Our target was a DUF2703 domain-containing protein from unclassified Acidobacteriota. Its binding site lay along a helix, taking in the preceding loop and neighbouring strands.

Target sequence: MRIEVLYVAECPHLPAALVQLNQVLAAEGIQADVRRILVEDEEMAQQLQFRGSPTIRINGRDIAEESEEPQGHSSSYGLTCRLYPGNKAGAPSLELIRRAVREARRGTDS

Starting minibinder, 87 residues: NELEEALRILRELYKLAKEKAKKEGNEKALEYIEAFFEFLLEDEENIRYFDEEVFEWFFGFLRKFGGFSEEEKELIEKFRELLKRLN

A model of the two together, with the target as the first chain:
């Protein structure tokens, strides 16, 4: 399982995202390759389709993105903070991360 | 116990960092400081998953807001050692 955490240098929510990811991986008994990727400028944000800091991707898939984006028109990429439903902090909730990790593990068990 | 001592140190570091940001009138730094410390203090179990990599990022980030006094450096090192035992 490959996990990527994309962030901007001024993101105050990165530590919270990392702590919550560590907790889920420990609870699920998963050894994962976690890489932190600093998104340095707008060009990089566009190239990575970066929707804001922090973003967690598991095996290339954004944990907060719905599986369908057929038009892809309403997406905004840039050096910005990201909003996560059901969490006041600008970081993915523990439940969102846990669900995404479990889904990725089930995909490899098929 | 070690968790209680780690939390006491974390609260002292929060107080010191917040006072420094307020004294400098740095509202952005204050927002960042409050976001980090409030998350960690919201649930005492969060500290158990605060590993060495997150530690280096967090305190590296805080250093940008005026550096650390000798008192702060001592507290940070004590906190680091406690985290190693709690993880």
């Amino acid at each position: 399982m490959r996990i990527e955490v994309l962030y901007v240098a001024e993101c105050p929510h990165l530590p919270a995202a990392l702590v919550q990811l560590n907790q889920v991986l420990a609870a699920e008994g998963i050894q994962a390759d976690v890489r932190r990727i600093l998104v340095e400028d707008e060009e990089m944000a566009q190239q990575l389709q970066f929707r804001g800091s922090p973003t967690i991707r598991i095996n290339g898939r954004d944990i907060a993105e719905e599986s369908e984006e057929p038009q892809g028109h309403s997406s905004s990429y840039g050096l910005t903070c990201r909003l996560y439903p059901g969490n006041k902090a600008g970081a993915p909730s523990l439940e969102l991360i846990r669900r995404a990790v479990r889904e990725a593990r089930r995909g490899t068990d098929s | 116990n070690e968790l209680e001592e780690a939390l006491r140190i974390l609260r002292e570091l929060y107080k010191l960092a917040k006072e420094k940001a307020k004294k400098e009138g740095n509202e952005k730094a204050l927002e960042y400081i409050e976001a980090f410390f409030e998350f960690l203090l919201e649930d005492e179990e969060n500290i158990r998953y605060f590993d060495e990599e997150v530690f280096e990022w967090f305190f590296g980030f805080l250093r940008k807001f005026g550096g650390f006094s000798e008192e702060e450096k001592e507290l940070i090192e004590k906190f680091r050692e406690l985290l190693k035992r709690l993880n």

At the outset, the binder's Y32, F36 and F39 followed the target from P12 to Q20. Its Y49 and D51 met target N22, while its V54, W57 and F58 gathered around target P15.

Each trial altered the best binder so far, which I'll call the incumbent. All structures and outcomes were computed, with no experimental confirmation.

## Trial 1

The variant with F to H at position 39 and W to D at position 57 showed reduced predicted binding. The original rings had covered target L14, P15, A16, V19 and Q20. Polar replacements probably suited this largely nonpolar surface poorly, though the variant could not be placed reliably.

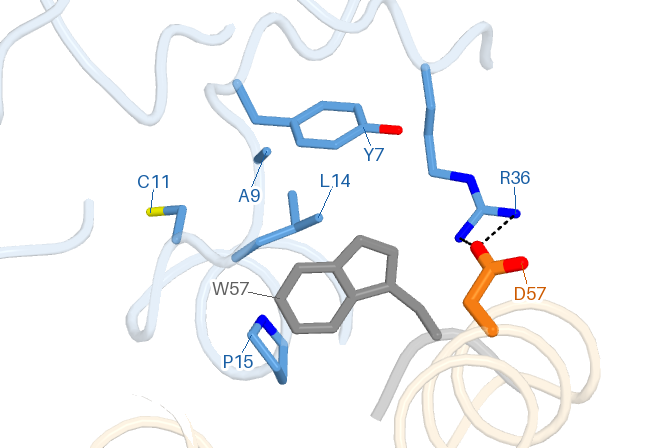
W to D at position 57 near target L14, P15 and R36, with the old side chain gray, the new orange and target residues blue. In every panel, a dashed line is a polar contact in that particular model; the text goes by what most predictions agree on, which may be fewer bonds.

## Trial 2

With N to E at position 46 and Y to S at position 49, the binder ranked far below the incumbent in predicted binding. Both original residues had touched target V19, and the tyrosine also reached N22 and Q23. No dependable pose emerged, but serine could hardly have covered as much.

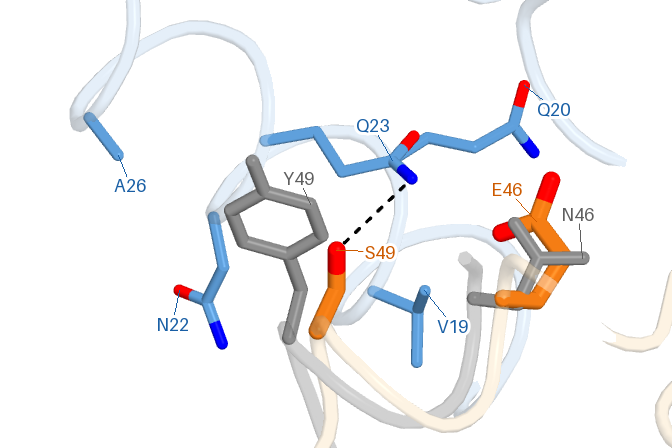
Y to S at position 49 and N to E at position 46, near target V19, N22 and Q23.

## Trial 3

Changing V to I at position 54 was predicted to help binding, and this variant became the incumbent. Isoleucine kept valine's contacts with target P15 and L18 and added V19. Its extra carbon apparently filled nonpolar space along the helix.

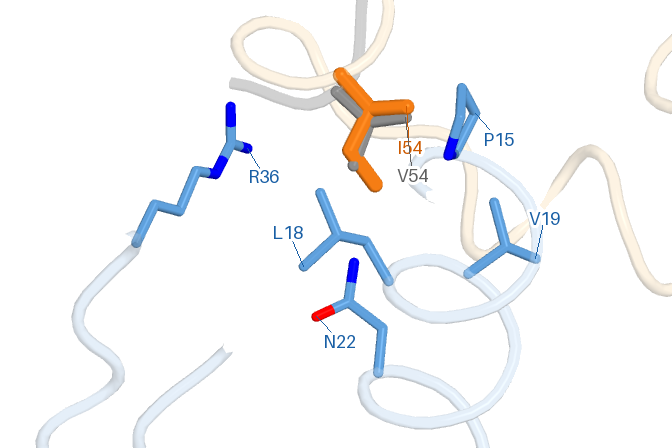
V to I at position 54, near target P15, L18 and V19.

## Trial 4

The variant with I to H at position 54 showed weaker modelled binding. Its placement was uncertain, but a flat, polar ring plausibly fitted badly where isoleucine had nestled among target P15, L18 and V19.

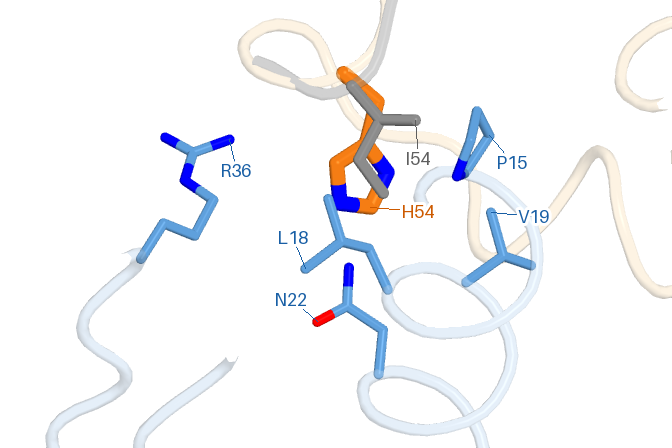
I to H at position 54, beside target P15, L18 and V19.

## Trial 5

With F to L at position 39 and E to Q at position 53, predicted binding fell below the incumbent's. Leucine retained target A16 and Q20 but missed V19. Neutral glutamine replaced a salt bridge to target R36 with a hydrogen bond. Either loss may have outweighed gains elsewhere, including a salt bridge from binder K64 to target E10.

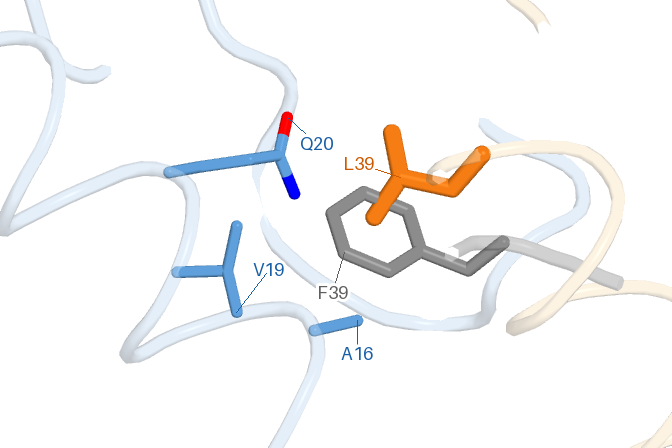
F to L at position 39, near target A16, V19 and Q20.

## Trial 6

Together, F to Y at position 50, I to F at position 54 and W to I at position 57 hurt predicted binding badly. The old side chains had covered target L14, P15, L18 and V19. Without a trustworthy pose, I can only suggest that shape mattered, since the replacements remained largely hydrophobic.

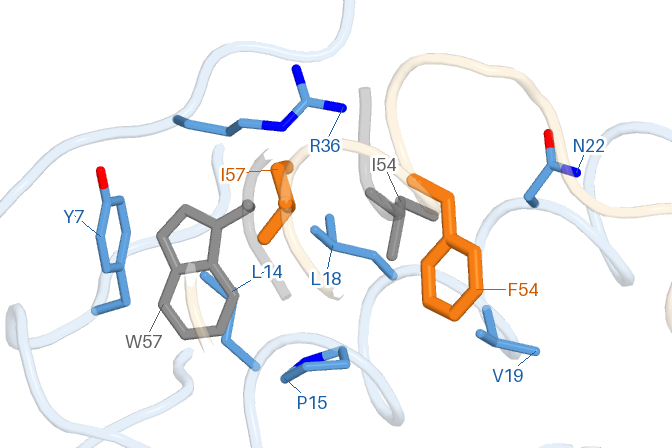
W to I at position 57 and I to F at position 54, near target L14, P15 and L18.

## Trial 7

The variant with I to Q at position 54 showed reduced computed binding. As with histidine, its position on the target was unresolved. Both results suggested that the patch around target L18 preferred a branched hydrocarbon to a polar group.

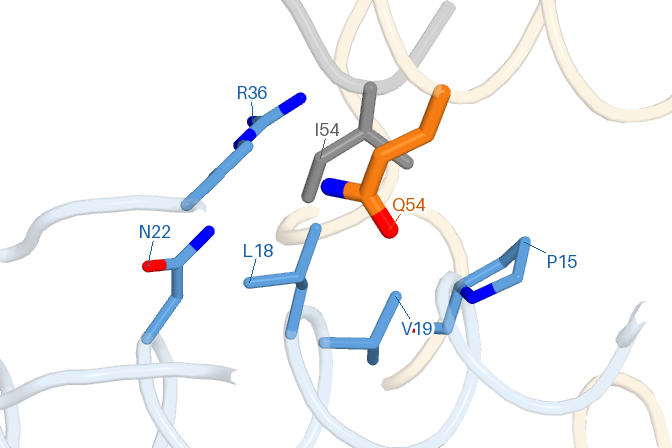
I to Q at position 54, facing target P15, L18 and V19.

## Trial 8

With Y to W at position 32 and D to Q at position 51, the binder was predicted to trail the incumbent. Tryptophan still lay against target E10 and P12, and glutamine preserved the hydrogen bond to target N22. The contacts did not explain the decline.

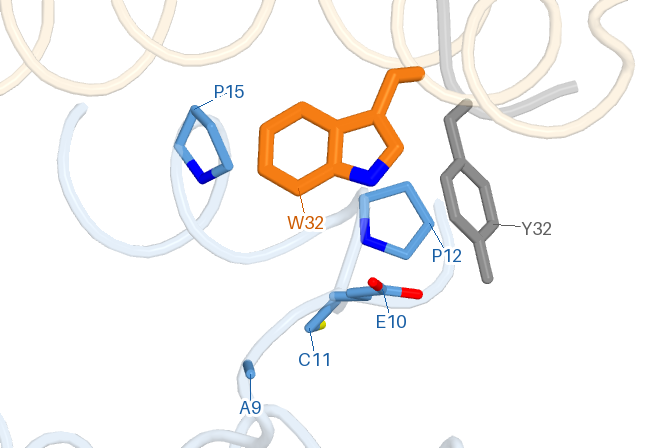
Y to W at position 32, near target E10 and P12.

## Trial 9

Changing E to A at position 31 and Y to F at position 49 was roughly neutral for predicted binding, so the incumbent stayed. Neither residue at 31 made steady contact. Phenylalanine exchanged target V19 for A26 while retaining Q23 and the backbone hydrogen bond with N22, suggesting that tyrosine's hydroxyl was dispensable.

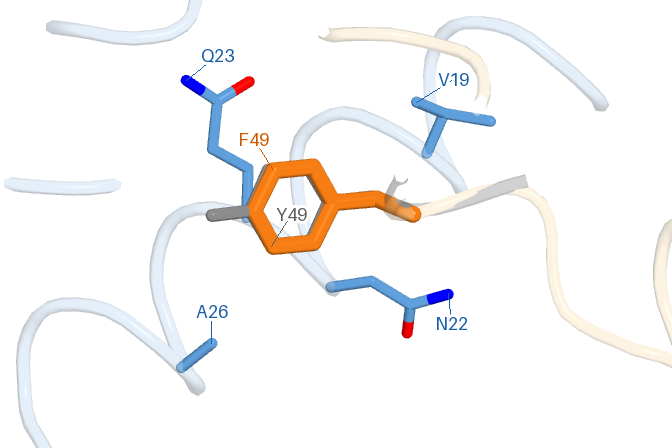
Y to F at position 49, near target V19, N22, Q23 and A26.

## Trial 10

F to H at position 39 and W to D at position 57 returned, now alongside binder I54, and again showed reduced predicted binding. This time the contacts could be read. Histidine lost target V19, and aspartate gave up target L14 and P15 for a salt bridge with R36. That charge pair apparently could not replace the nonpolar coverage.

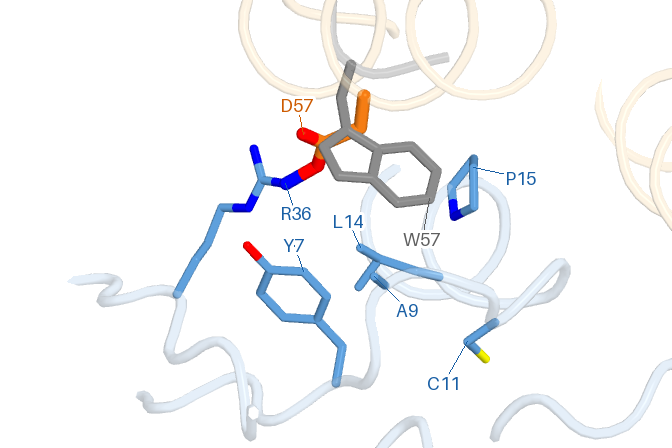
W to D at position 57, beside target L14, P15 and R36.

## Trial 11

With N to S at position 1, E to D at position 53 and F to M at position 65, the binder surpassed the incumbent in predicted binding and replaced it. Positions 1 and 65 made no lasting contact, and the shorter aspartate lost the salt bridge to target R36. Meanwhile, binder K28 reached target E10 and binder Y32 reached target C11. Those loop contacts may have helped, but no single change could be credited.

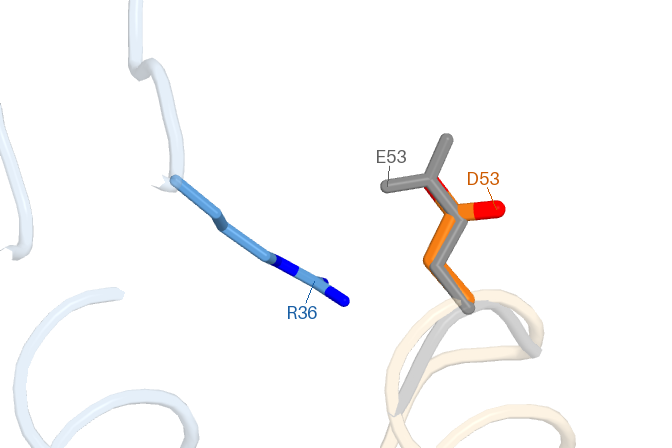
E to D at position 53, near target R36.

## Trial 12

Changing Y to F at position 32 and F to V at position 39 sharply hurt modelled binding. The tyrosine had hydrogen-bonded to the target backbone at A9, E10 and C11, while binder F39 had spanned target A16, V19 and Q20. Losing either the hydroxyl or the ring could have mattered, and no reliable pose was available to examine.

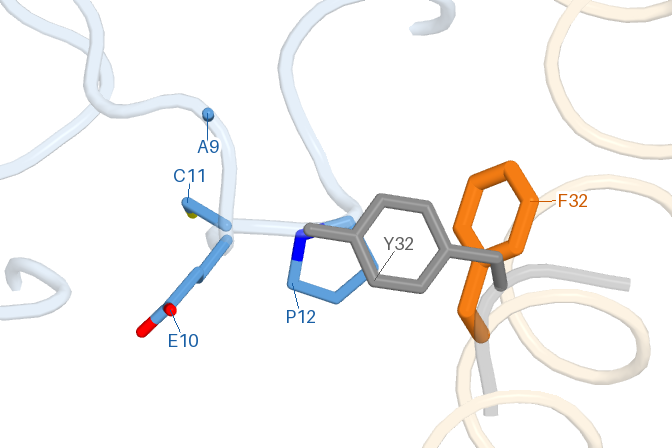
Y to F at position 32, overlaid on the earlier design's pose near target A9 through P12.

## Trial 13

The variant with F to S at position 39 and F to G at position 58 showed lower predicted affinity. Serine only grazed target A16, leaving V19 and Q20, while position 58 remained marginal at target P15. Binder N46 and F50 picked up target V19, but the recently gained loop contacts disappeared. Removing both rings probably loosened the fit.

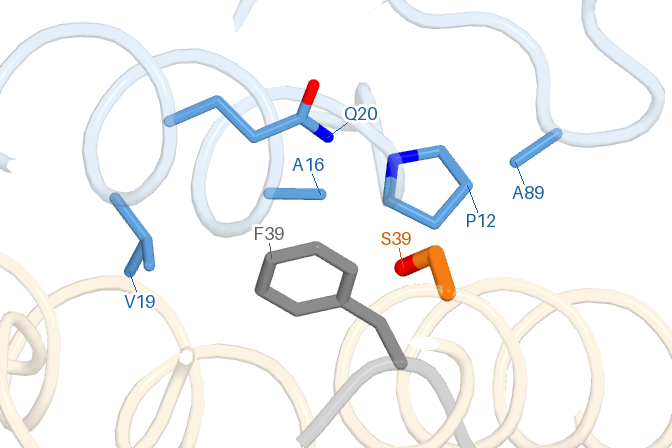
F to S at position 39, near target A16, V19 and Q20.

## Trial 14

With E to D at position 56 and F to Y at position 58, the binder was predicted to outrank the incumbent, and both changes were kept. Position 56 made no steady contact. Tyrosine settled against target P15, which phenylalanine had only brushed, and binder F50 gained target V19. Closer packing was a plausible reason, though the tyrosine was never tested alone.

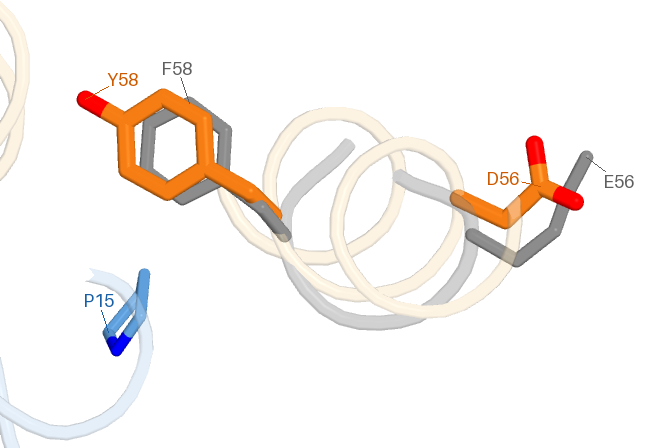
F to Y at position 58 and E to D at position 56, with target P15.

## Trial 15

Changing E to D at position 31 and E to F at position 45 greatly hurt predicted binding. The shorter aspartate no longer reached target P12, and binder Y32 lost its packing and hydrogen bond with target C11. Position 45 had no persistent contact either way. A looser hold on the loop may have contributed.

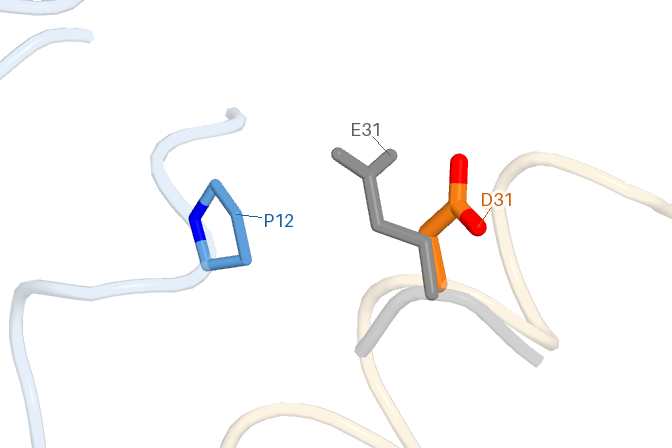
E to D at position 31, near target P12.

## Trial 16

The variant with D to N at position 43 and W to D at position 57 showed much weaker computed binding. Position 43 never engaged the target steadily. Aspartate 57 again traded target L14 and P15 for a salt bridge to R36, while binder Y32 and F36 also lost contacts. The tryptophan may have helped seat the wider interface.

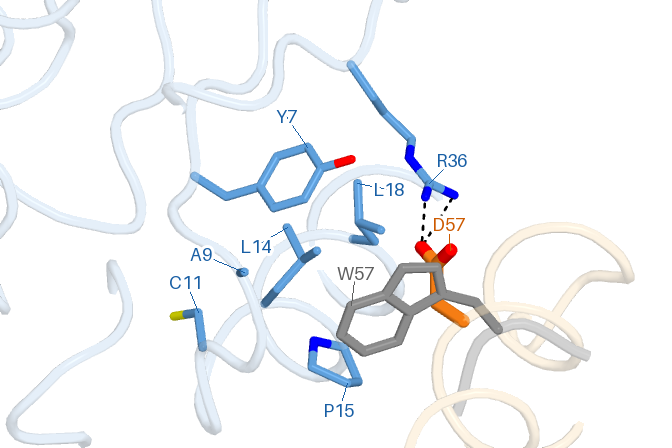
W to D at position 57, facing target L14, P15 and R36.

## Trial 17

With Y to F at position 32 and F to T at position 61, predicted binding rose, giving a new incumbent. Phenylalanine gave up tyrosine's hydrogen bonds but stayed against target E10, C11 and P12. Threonine met target E10, where its predecessor had only skimmed A9. Binder M65 also reached target E10, although binder F50 left V19. The hydroxyl was thus dispensable here, which cast suspicion on valine 39 in trial 12.

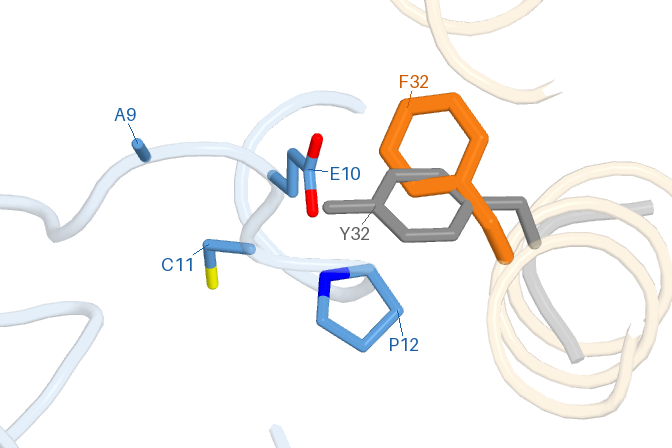
Y to F at position 32, beside target E10, C11 and P12.

## Trial 18

Changing F to V at position 36 was about neutral for modelled binding and was not kept. Valine retained target P15 but lost A16 and V19. Binder N46 and F50 both gained contact with target V19, perhaps compensating.

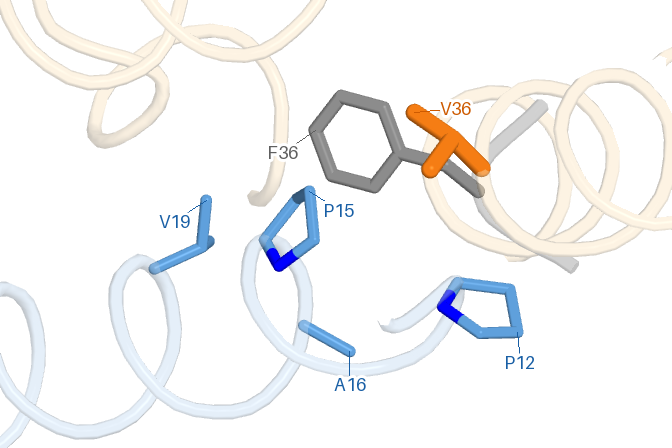
F to V at position 36, near target P15, A16 and V19.

## Trial 19

The variant with F to Y at position 32 and F to Y at position 39 showed reduced predicted binding. Both rings kept their partners, and position 32 added target P15. Elsewhere, binder Y49, I54 and T61 lost target V19, P15 and E10, respectively. Those losses may have outweighed gains that included a salt bridge from binder D53 to target R36.

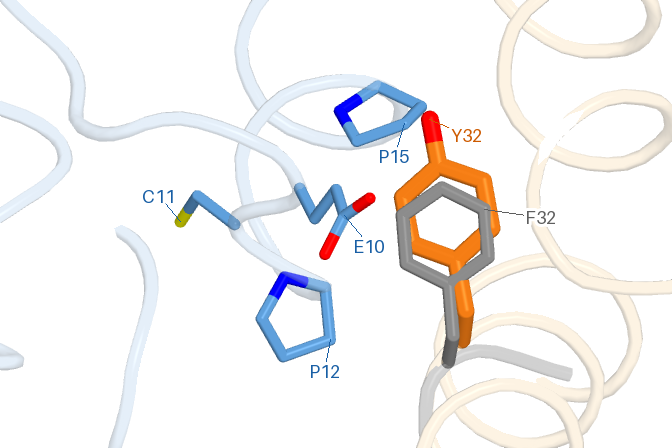
F to Y at position 32, near target E10, P12 and P15.

## The resulting design

The best design came from trial 17, with predicted binding far above the start. It carried forward S1, F32, D53, I54, D56, Y58, T61 and M65, and its interface was modelled with confidence.

Final sequence: SELEEALRILRELYKLAKEKAKKEGNEKALEFIEAFFEFLLEDEENIRYFDEDIFDWYFGTLRKMGGFSEEEKELIEKFRELLKRLN

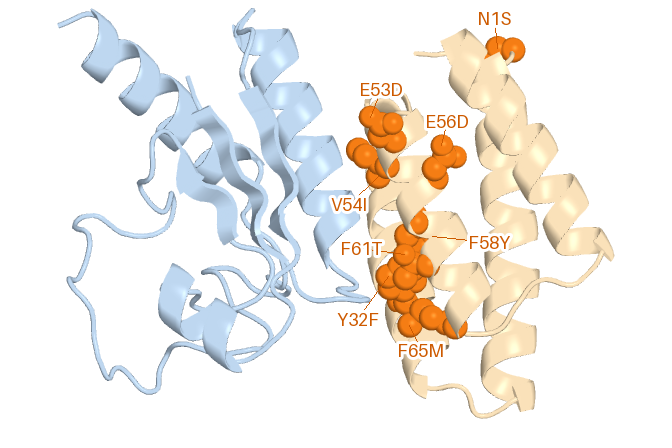
The final complex, with the target pale blue, the binder pale orange and side chains differing from the start as orange spheres.

So what did this target want? Along its helix, the predictions favored well-fitted nonpolar cover from binder F39, I54, W57 and Y58. Isoleucine 54 had the cleanest evidence, having been tested alone. Binder position 49 accepted tyrosine or phenylalanine beside target N22, and position 36 tolerated valine. At the target's loop, the favored arrangement put binder E31 and F32 against P12, with binder K28, T61 and M65 around target E10.

The predictions argued against polar residues at binder position 54 and, on evidence from combined changes, against replacing F39 or W57 or shrinking Y49. Throughout, they favored preserving packing on the helix over trading it for a salt bridge to target R36.